Researcher: The target is an anti-sigma factor antagonist from Amycolatopsis, possibly just one domain of it, and the binder is a 77-residue minibinder.

Target: MTGDGMGPPPGPAQEQLLTLTVDEHDDAVVLTLTGEVDGLTAARLRDAVTWALAELDGRVLVLDLTAVGFLGAPGLRLLFDTAALAAMVPGYRTLRVVVDRNRPVPGPLEITGLDKVLALYHEVSDALAG

Starting binder: SLTRRELVEEIAKRYGVDPDELERKVREMLEEYLGGRDIEKLLDNAFEFFSEPGNEPILSIFIALVFYDYYYYYLFN

Here is the predicted structure of the unmutated complex.
Amino acid sequence: MTGDGMGPPPGPAQEQLLTLTVDEHDDAVVLTLTGEVDGLTAARLRDAVTWALAELDGRVLVLDLTAVGFLGAPGLRLLFDTAALAAMVPGYRTLRVVVDRNRPVPGPLEITGLDKVLALYHEVSDALAG
Amino acid sequence: SLTRRELVEEIAKRYGVDPDELERKVREMLEEYLGGRDIEKLLDNAFEFFSEPGNEPILSIFIALVFYDYYYYYLFN
Repeated sequence: MTGDGMGPPPGPAQEQLLTLTVDEHDDAVVLTLTGEVDGLTAARLRDAVTWALAELDGRVLVLDLTAVGFLGAPGLRLLFDTAALAAMVPGYRTLRVVVDRNRPVPGPLEITGLDKVLALYHEVSDALAG
Repeated sequence: SLTRRELVEEIAKRYGVDPDELERKVREMLEEYLGGRDIEKLLDNAFEFFSEPGNEPILSIFIALVFYDYYYYYLFN
């Protein structure tokens, strides 16, 4: 197993607040987040999304937020930016977002209206199937 | 079909925002995430995307976020 194509490495102290992992598939890149997305961690997520967008090469981007405990305004802005970029860049597919309906993240998406512009799924397998 | 500048002017007028600021904010978003690519072609594509009627919900959220800080007030109040 080579380390090529791996996402940004976690930093020391900020790792505990947000962990990101990347799983590449034939038709998708899955970015899995664990922890909290706020003003302290948003830059790390932005770096990972930036890397993922550069690596899509016609694949779908799947953001797995099922293990995210908090999604603040910086994270919501980043989700919007990612969805918009994935939709408007030629050759890109839509952004697919996985949320656990029994955890906090769906609330902010509904309040902001992002649930109306995001492709939401409840399991990664459903997001991969399309 | 309209040029990029014509699309920018049309959208800016519709939302009551400065067209130069609108183009700058879209450019900044593209550069932040997709820097190192042909930014001018990406800008052309972005404004063609925003001009499509089916994409009005995405455009309206973008305007609210970058010009009016809309989500911040509703998330923290």

Where is the site?

Modeller: Mostly on the target's helices, where nonpolar L78, F80, L85 and M88 lie among charged R46, R77 and D81. All structures and outcomes here are computed, and none is confirmed by experiment.

Researcher: Y33I replaces a binder tyrosine lying against target R46, L78, D81 and L85. True or false: mutant and starting design are predicted to bind about equally?

Modeller: False; predicted binding is worse, and the mutant cannot be placed reliably. A short, branched isoleucine probably cannot span what the ring covers.

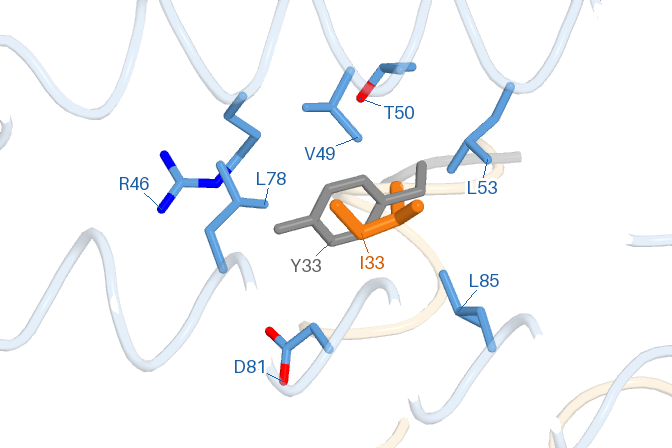
Y33I near target R46, L78, D81 and L85, with the old side chain gray, the new one orange and target residues blue. Only one of the repeated predictions is pictured each time, with dashes for its possible hydrogen bonds; some don't hold up in repeat predictions, and the text doesn't count them.

Researcher: Binder V66, in helix 4, grazes target R77. Does V66P improve predicted recognition?

Modeller: No, it worsens, and the pose is uncertain. Proline lacks a backbone NH and likely distorts the helix.

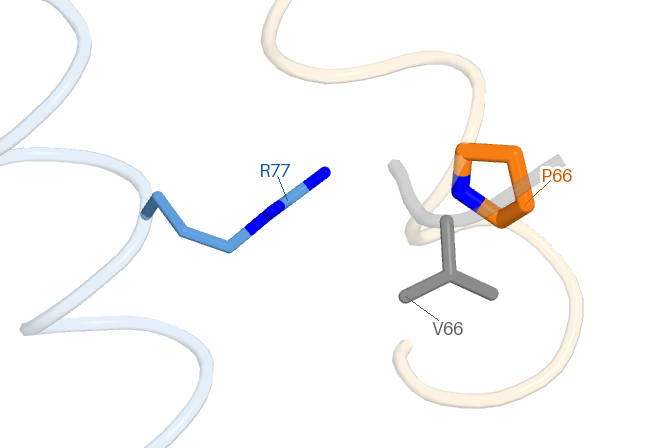
V66P beside target R77.

Researcher: I61T and V66N come together. Binder I61 rests against target F80, L114 and V117, while V66 skims R77. Predicted gain, loss or wash?

Modeller: Gain, so this becomes the parent, the design that further changes build on. T61 keeps only target F80, and N66 hydrogen-bonds to R77. Binder I58 also reaches target A84, and Y71 reaches L76. An amide plausibly suits arginine better than valine does, but this mutant cannot divide the credit.

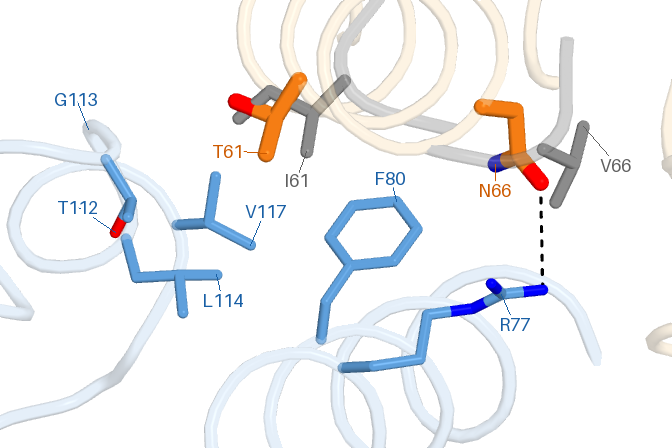
I61T and V66N with target R77, F80, L114 and V117.

Researcher: Binder loop residue R37 has no lasting target contact. Is R37K predicted to strengthen or weaken binding?

Modeller: Neither, so the parent stays. Lysine finds no steady partner either, and binder Y71 leaves target L76. Preserving the charge at a loosely engaged position probably matters little.

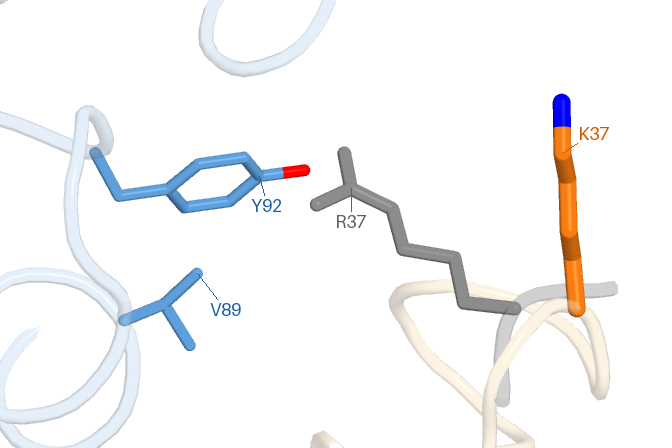
R37K near target V89 and Y92.

Researcher: Next are A46W and Y74W. Binder A46 brushes target M88; Y74 touches target G72, L76 and P108 and hydrogen-bonds to the L71 backbone. Is the mutant a stronger predicted partner?

Modeller: No, a weaker one. W46 leans on target M88, but W74 holds no stable contact, and binder Y71 loses target L76. Losing the tyrosine's contacts may be the cost, though either change could be responsible.

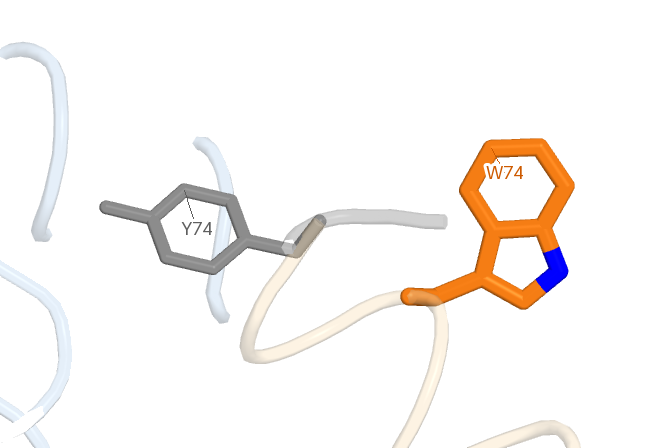
Y74W, with the old binder overlaid on the new pose and no target residue near enough to draw.

Researcher: L34D changes a binder loop leucine lightly touching target L85, V89 and Y92. Claim: predicted binding matches the parent's.

Modeller: False; it is far worse, with no dependable pose. Putting a carboxylate against this greasy patch probably strips away its water without compensation.

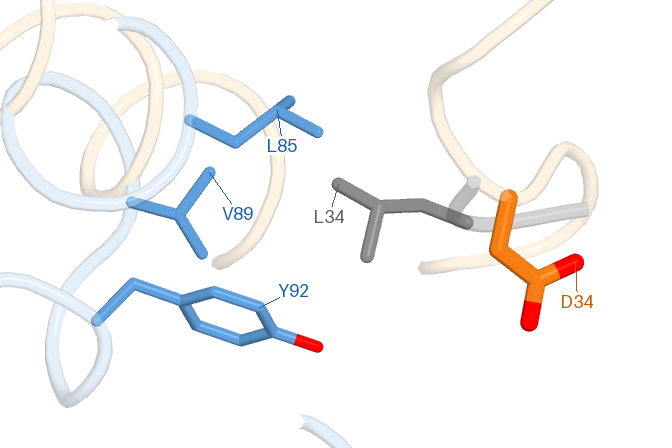
L34D overlaid on the parent's pose, near target L85, V89 and Y92.

Researcher: Binder Y33 contacts target R46, L78, D81 and L85, now hydrogen-bonding to D81, and P57 just reaches target V117. Do Y33L and P57Y together improve modelled recognition?

Modeller: No, it worsens. L33 touches target L53, D81 and L85 but loses R46, L78 and the hydrogen bond. Y57 meets target K116 and V117, the binder's L65 backbone bonds to target R77, and I58 leaves A84. Together with Y33I, this suggests tyrosine's reach and hydroxyl matter, although P57Y may contribute.

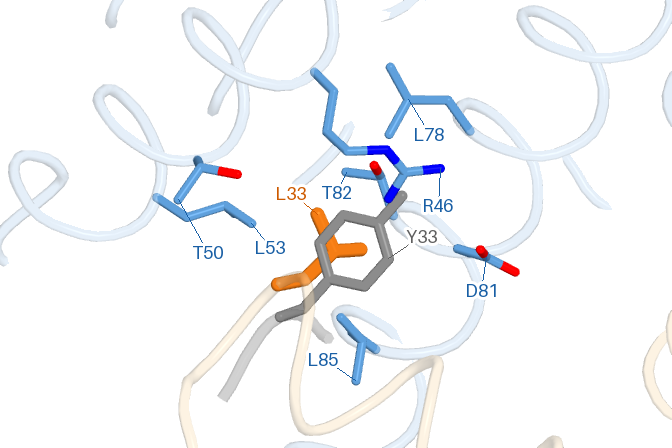
Y33L among target R46, L53, L78, D81 and L85.

Researcher: What about L34R with Y74E? Binder L34 borders target L85, V89 and Y92; Y74 engages target L71, G72, L76 and P108. Predicted gain, loss or wash?

Modeller: A large loss, and the complex cannot be modelled with confidence. Both changes bring charge to largely nonpolar surfaces, a likely mismatch, but their effects are not separable.

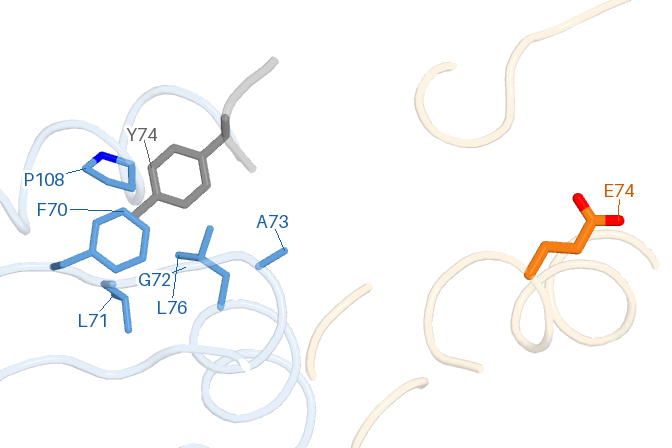
Y74E overlaid on the parent's pose, near target L71, G72, L76 and P108.

Researcher: Binder M29, in helix 2, lies against target D81 and M88. Is M29Q expected to strengthen or weaken binding?

Modeller: To weaken it. Q29 hydrogen-bonds to target D81 but gives up M88. Binder L42 gains target V89, while Y71 loses L76. The new polar bond apparently does not repay the lost methionine packing.

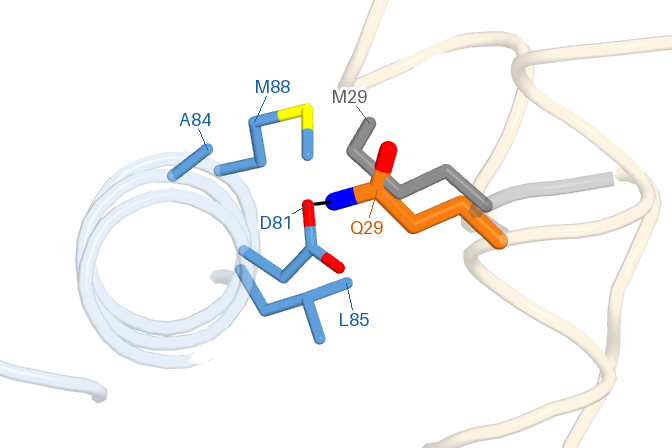
M29Q with target D81, A84, L85 and M88.

Researcher: A46F alone enlarges the binder's helix 3 alanine at the edge of target M88. Does that make a stronger predicted partner?

Modeller: No, a weaker one. F46 does meet target M88, binder F50 gains A84, and the L65 backbone bonds to R77, while binder Y71 loses target L76. The contacts do not readily explain it; as with tryptophan, a bulky ring may crowd the binder's own helices.

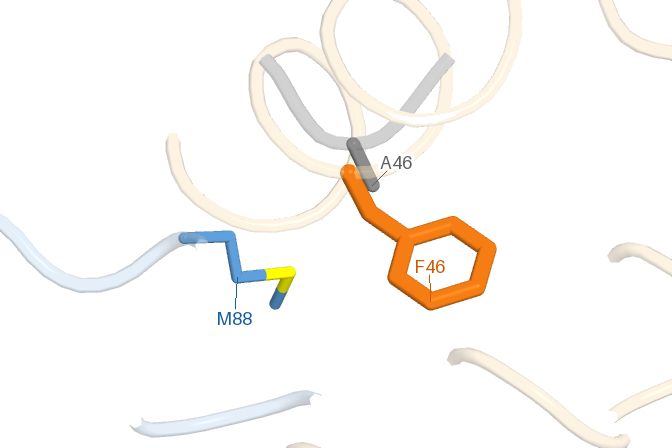
A46F beside target M88.

Researcher: L65F changes a binder helix 4 leucine that touches target F80. True or false: mutant and parent bind about equally in the prediction?

Modeller: False; the mutant is predicted to bind far better and becomes the parent. F65 contacts target R77, F80 and L114, and its backbone hydrogen-bonds to R77. Binder L42 picks up target V89, though Y71 drops L76. The broader ring likely fills space that leucine leaves open.

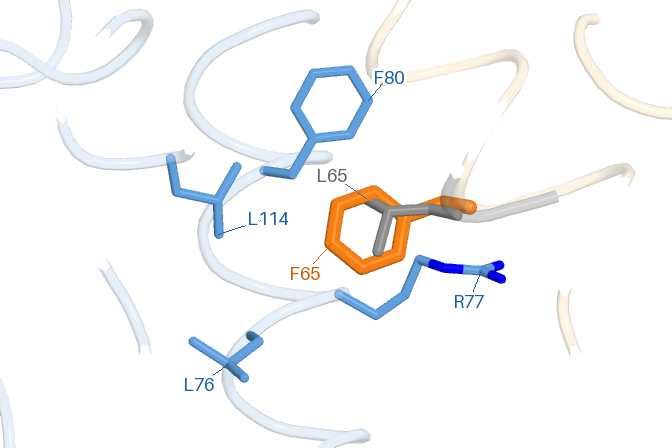
L65F among target L76, R77, F80 and L114.

Researcher: Binder T61 sits against target F80. Does restoring isoleucine, T61I, improve predicted recognition?

Modeller: No, it worsens, so threonine stays. I61 adds target G113 and V117, and binder I58 also gains V117. But in helix 2, binder E32 loses target R46 and Y33 loses V49. The larger side chain may tilt the binder, trading distant contacts for local ones.

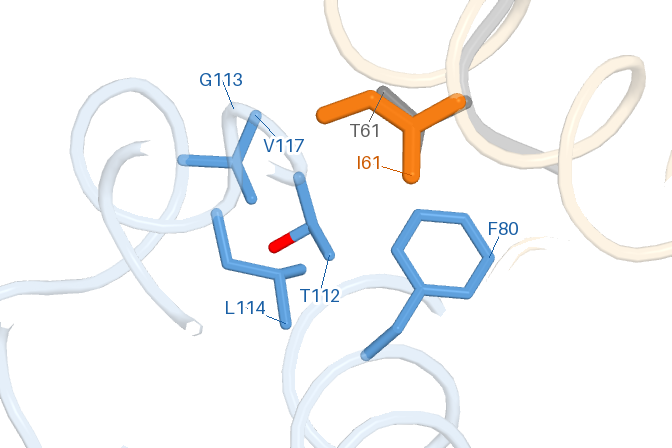
T61I with target F80, G113, L114 and V117.

Researcher: Binder N45, in helix 3, is in glancing contact with target M88 and P90. Is N45F a predicted gain, loss or wash?

Modeller: Loss. F45 settles against target P90, which does not explain the decline. Perhaps much of the ring remains exposed where a polar residue is more comfortable.

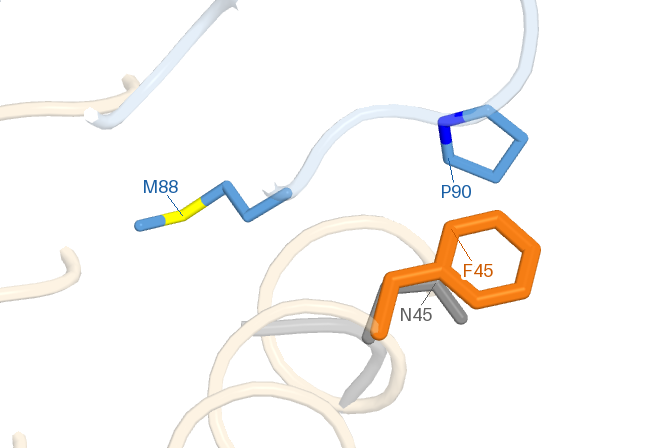
N45F near target M88 and P90.

Researcher: Binder L75, in helix 5, only brushes target I111. Should L75Y strengthen or weaken predicted binding?

Modeller: Neither; it stays about the same, and the parent is kept. Y75 makes no persistent target contact, so this position seems peripheral.

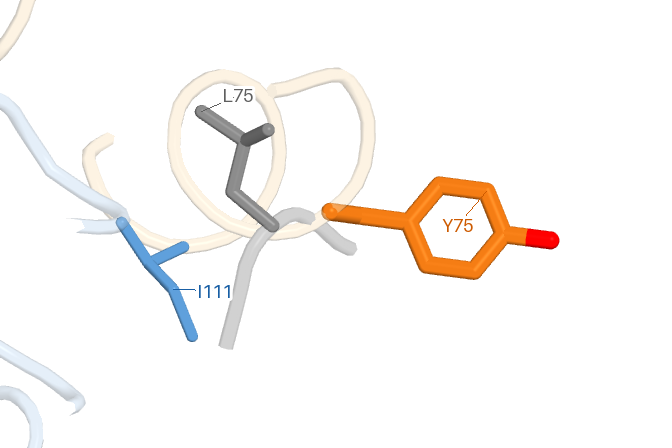
L75Y near target I111.

Researcher: Binder G35, in the loop after helix 2, has no consistent target contact. Does G35P give a stronger predicted partner?

Modeller: Yes, and it becomes the parent. P35 merely grazes target T50, and binder Y71 gains target A73. So little direct contact suggests that proline helps by stiffening the loop beside binder Y33 and L34.

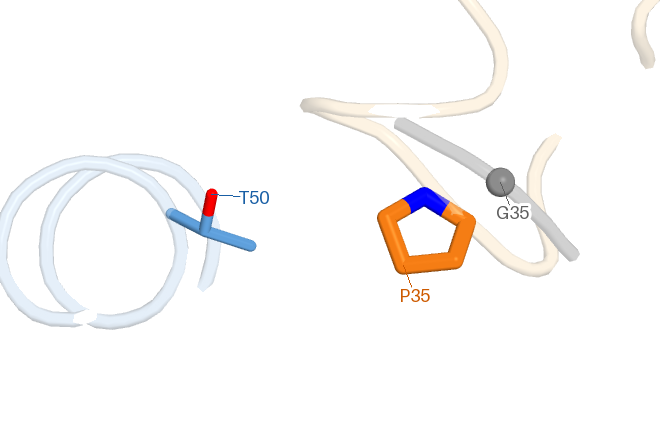
G35P beside target T50.

Researcher: N66V restores valine where binder N66 hydrogen-bonds to target R77. Claim: predicted binding equals the parent's.

Modeller: False; it is far worse. V66 hardly reaches target R77. Binder I58 loses target A84 and Y70 loses its bond to the T112 backbone, although Y71 gains R77 and L75 gains A73. This isolates asparagine's value, probably a hydrogen bond that helps position helices 4 and 5.

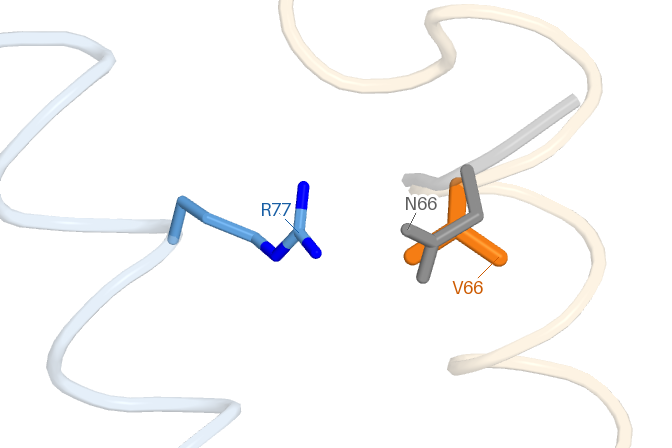
N66V beside target R77.

Researcher: Which design is best overall?

Modeller: The one carrying G35P, I61T, L65F and N66 in place of valine. It is predicted to bind far better than the start, with a confidently modelled interface.

Final binder: SLTRRELVEEIAKRYGVDPDELERKVREMLEEYLPGRDIEKLLDNAFEFFSEPGNEPILSTFIAFNFYDYYYYYLFN

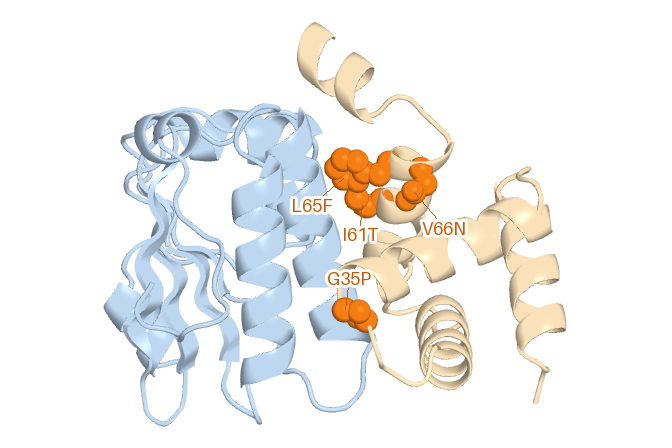
The final complex, with the target pale blue, the binder pale orange and side chains that differ from the start as orange spheres.

Researcher: What does this target want from a binder?

Modeller: The predictions favor nonpolar packing framed by a few well-placed polar groups. Around target R77 and F80, they favor an aromatic ring at binder position 65, a hydrogen-bonding asparagine at 66 and threonine over isoleucine at 61. Along target D81, L85, M88 and V89, they favor methionine at binder position 29, tyrosine at 33 and leucine at 34, followed by a loop proline at 35.

The final model also has binder E32 in a salt bridge with target R46, F49 and F50 against M88, and I58 and F62 against F80, though none of these is changed to test it. Binder Y74 looks worth keeping, on evidence from paired changes only.

The predictions disfavor charge at binder position 34, aliphatic replacements for Y33, proline within helix 4 and bulky rings at 45 or 46. Extra local contacts alone do not ensure better predicted binding.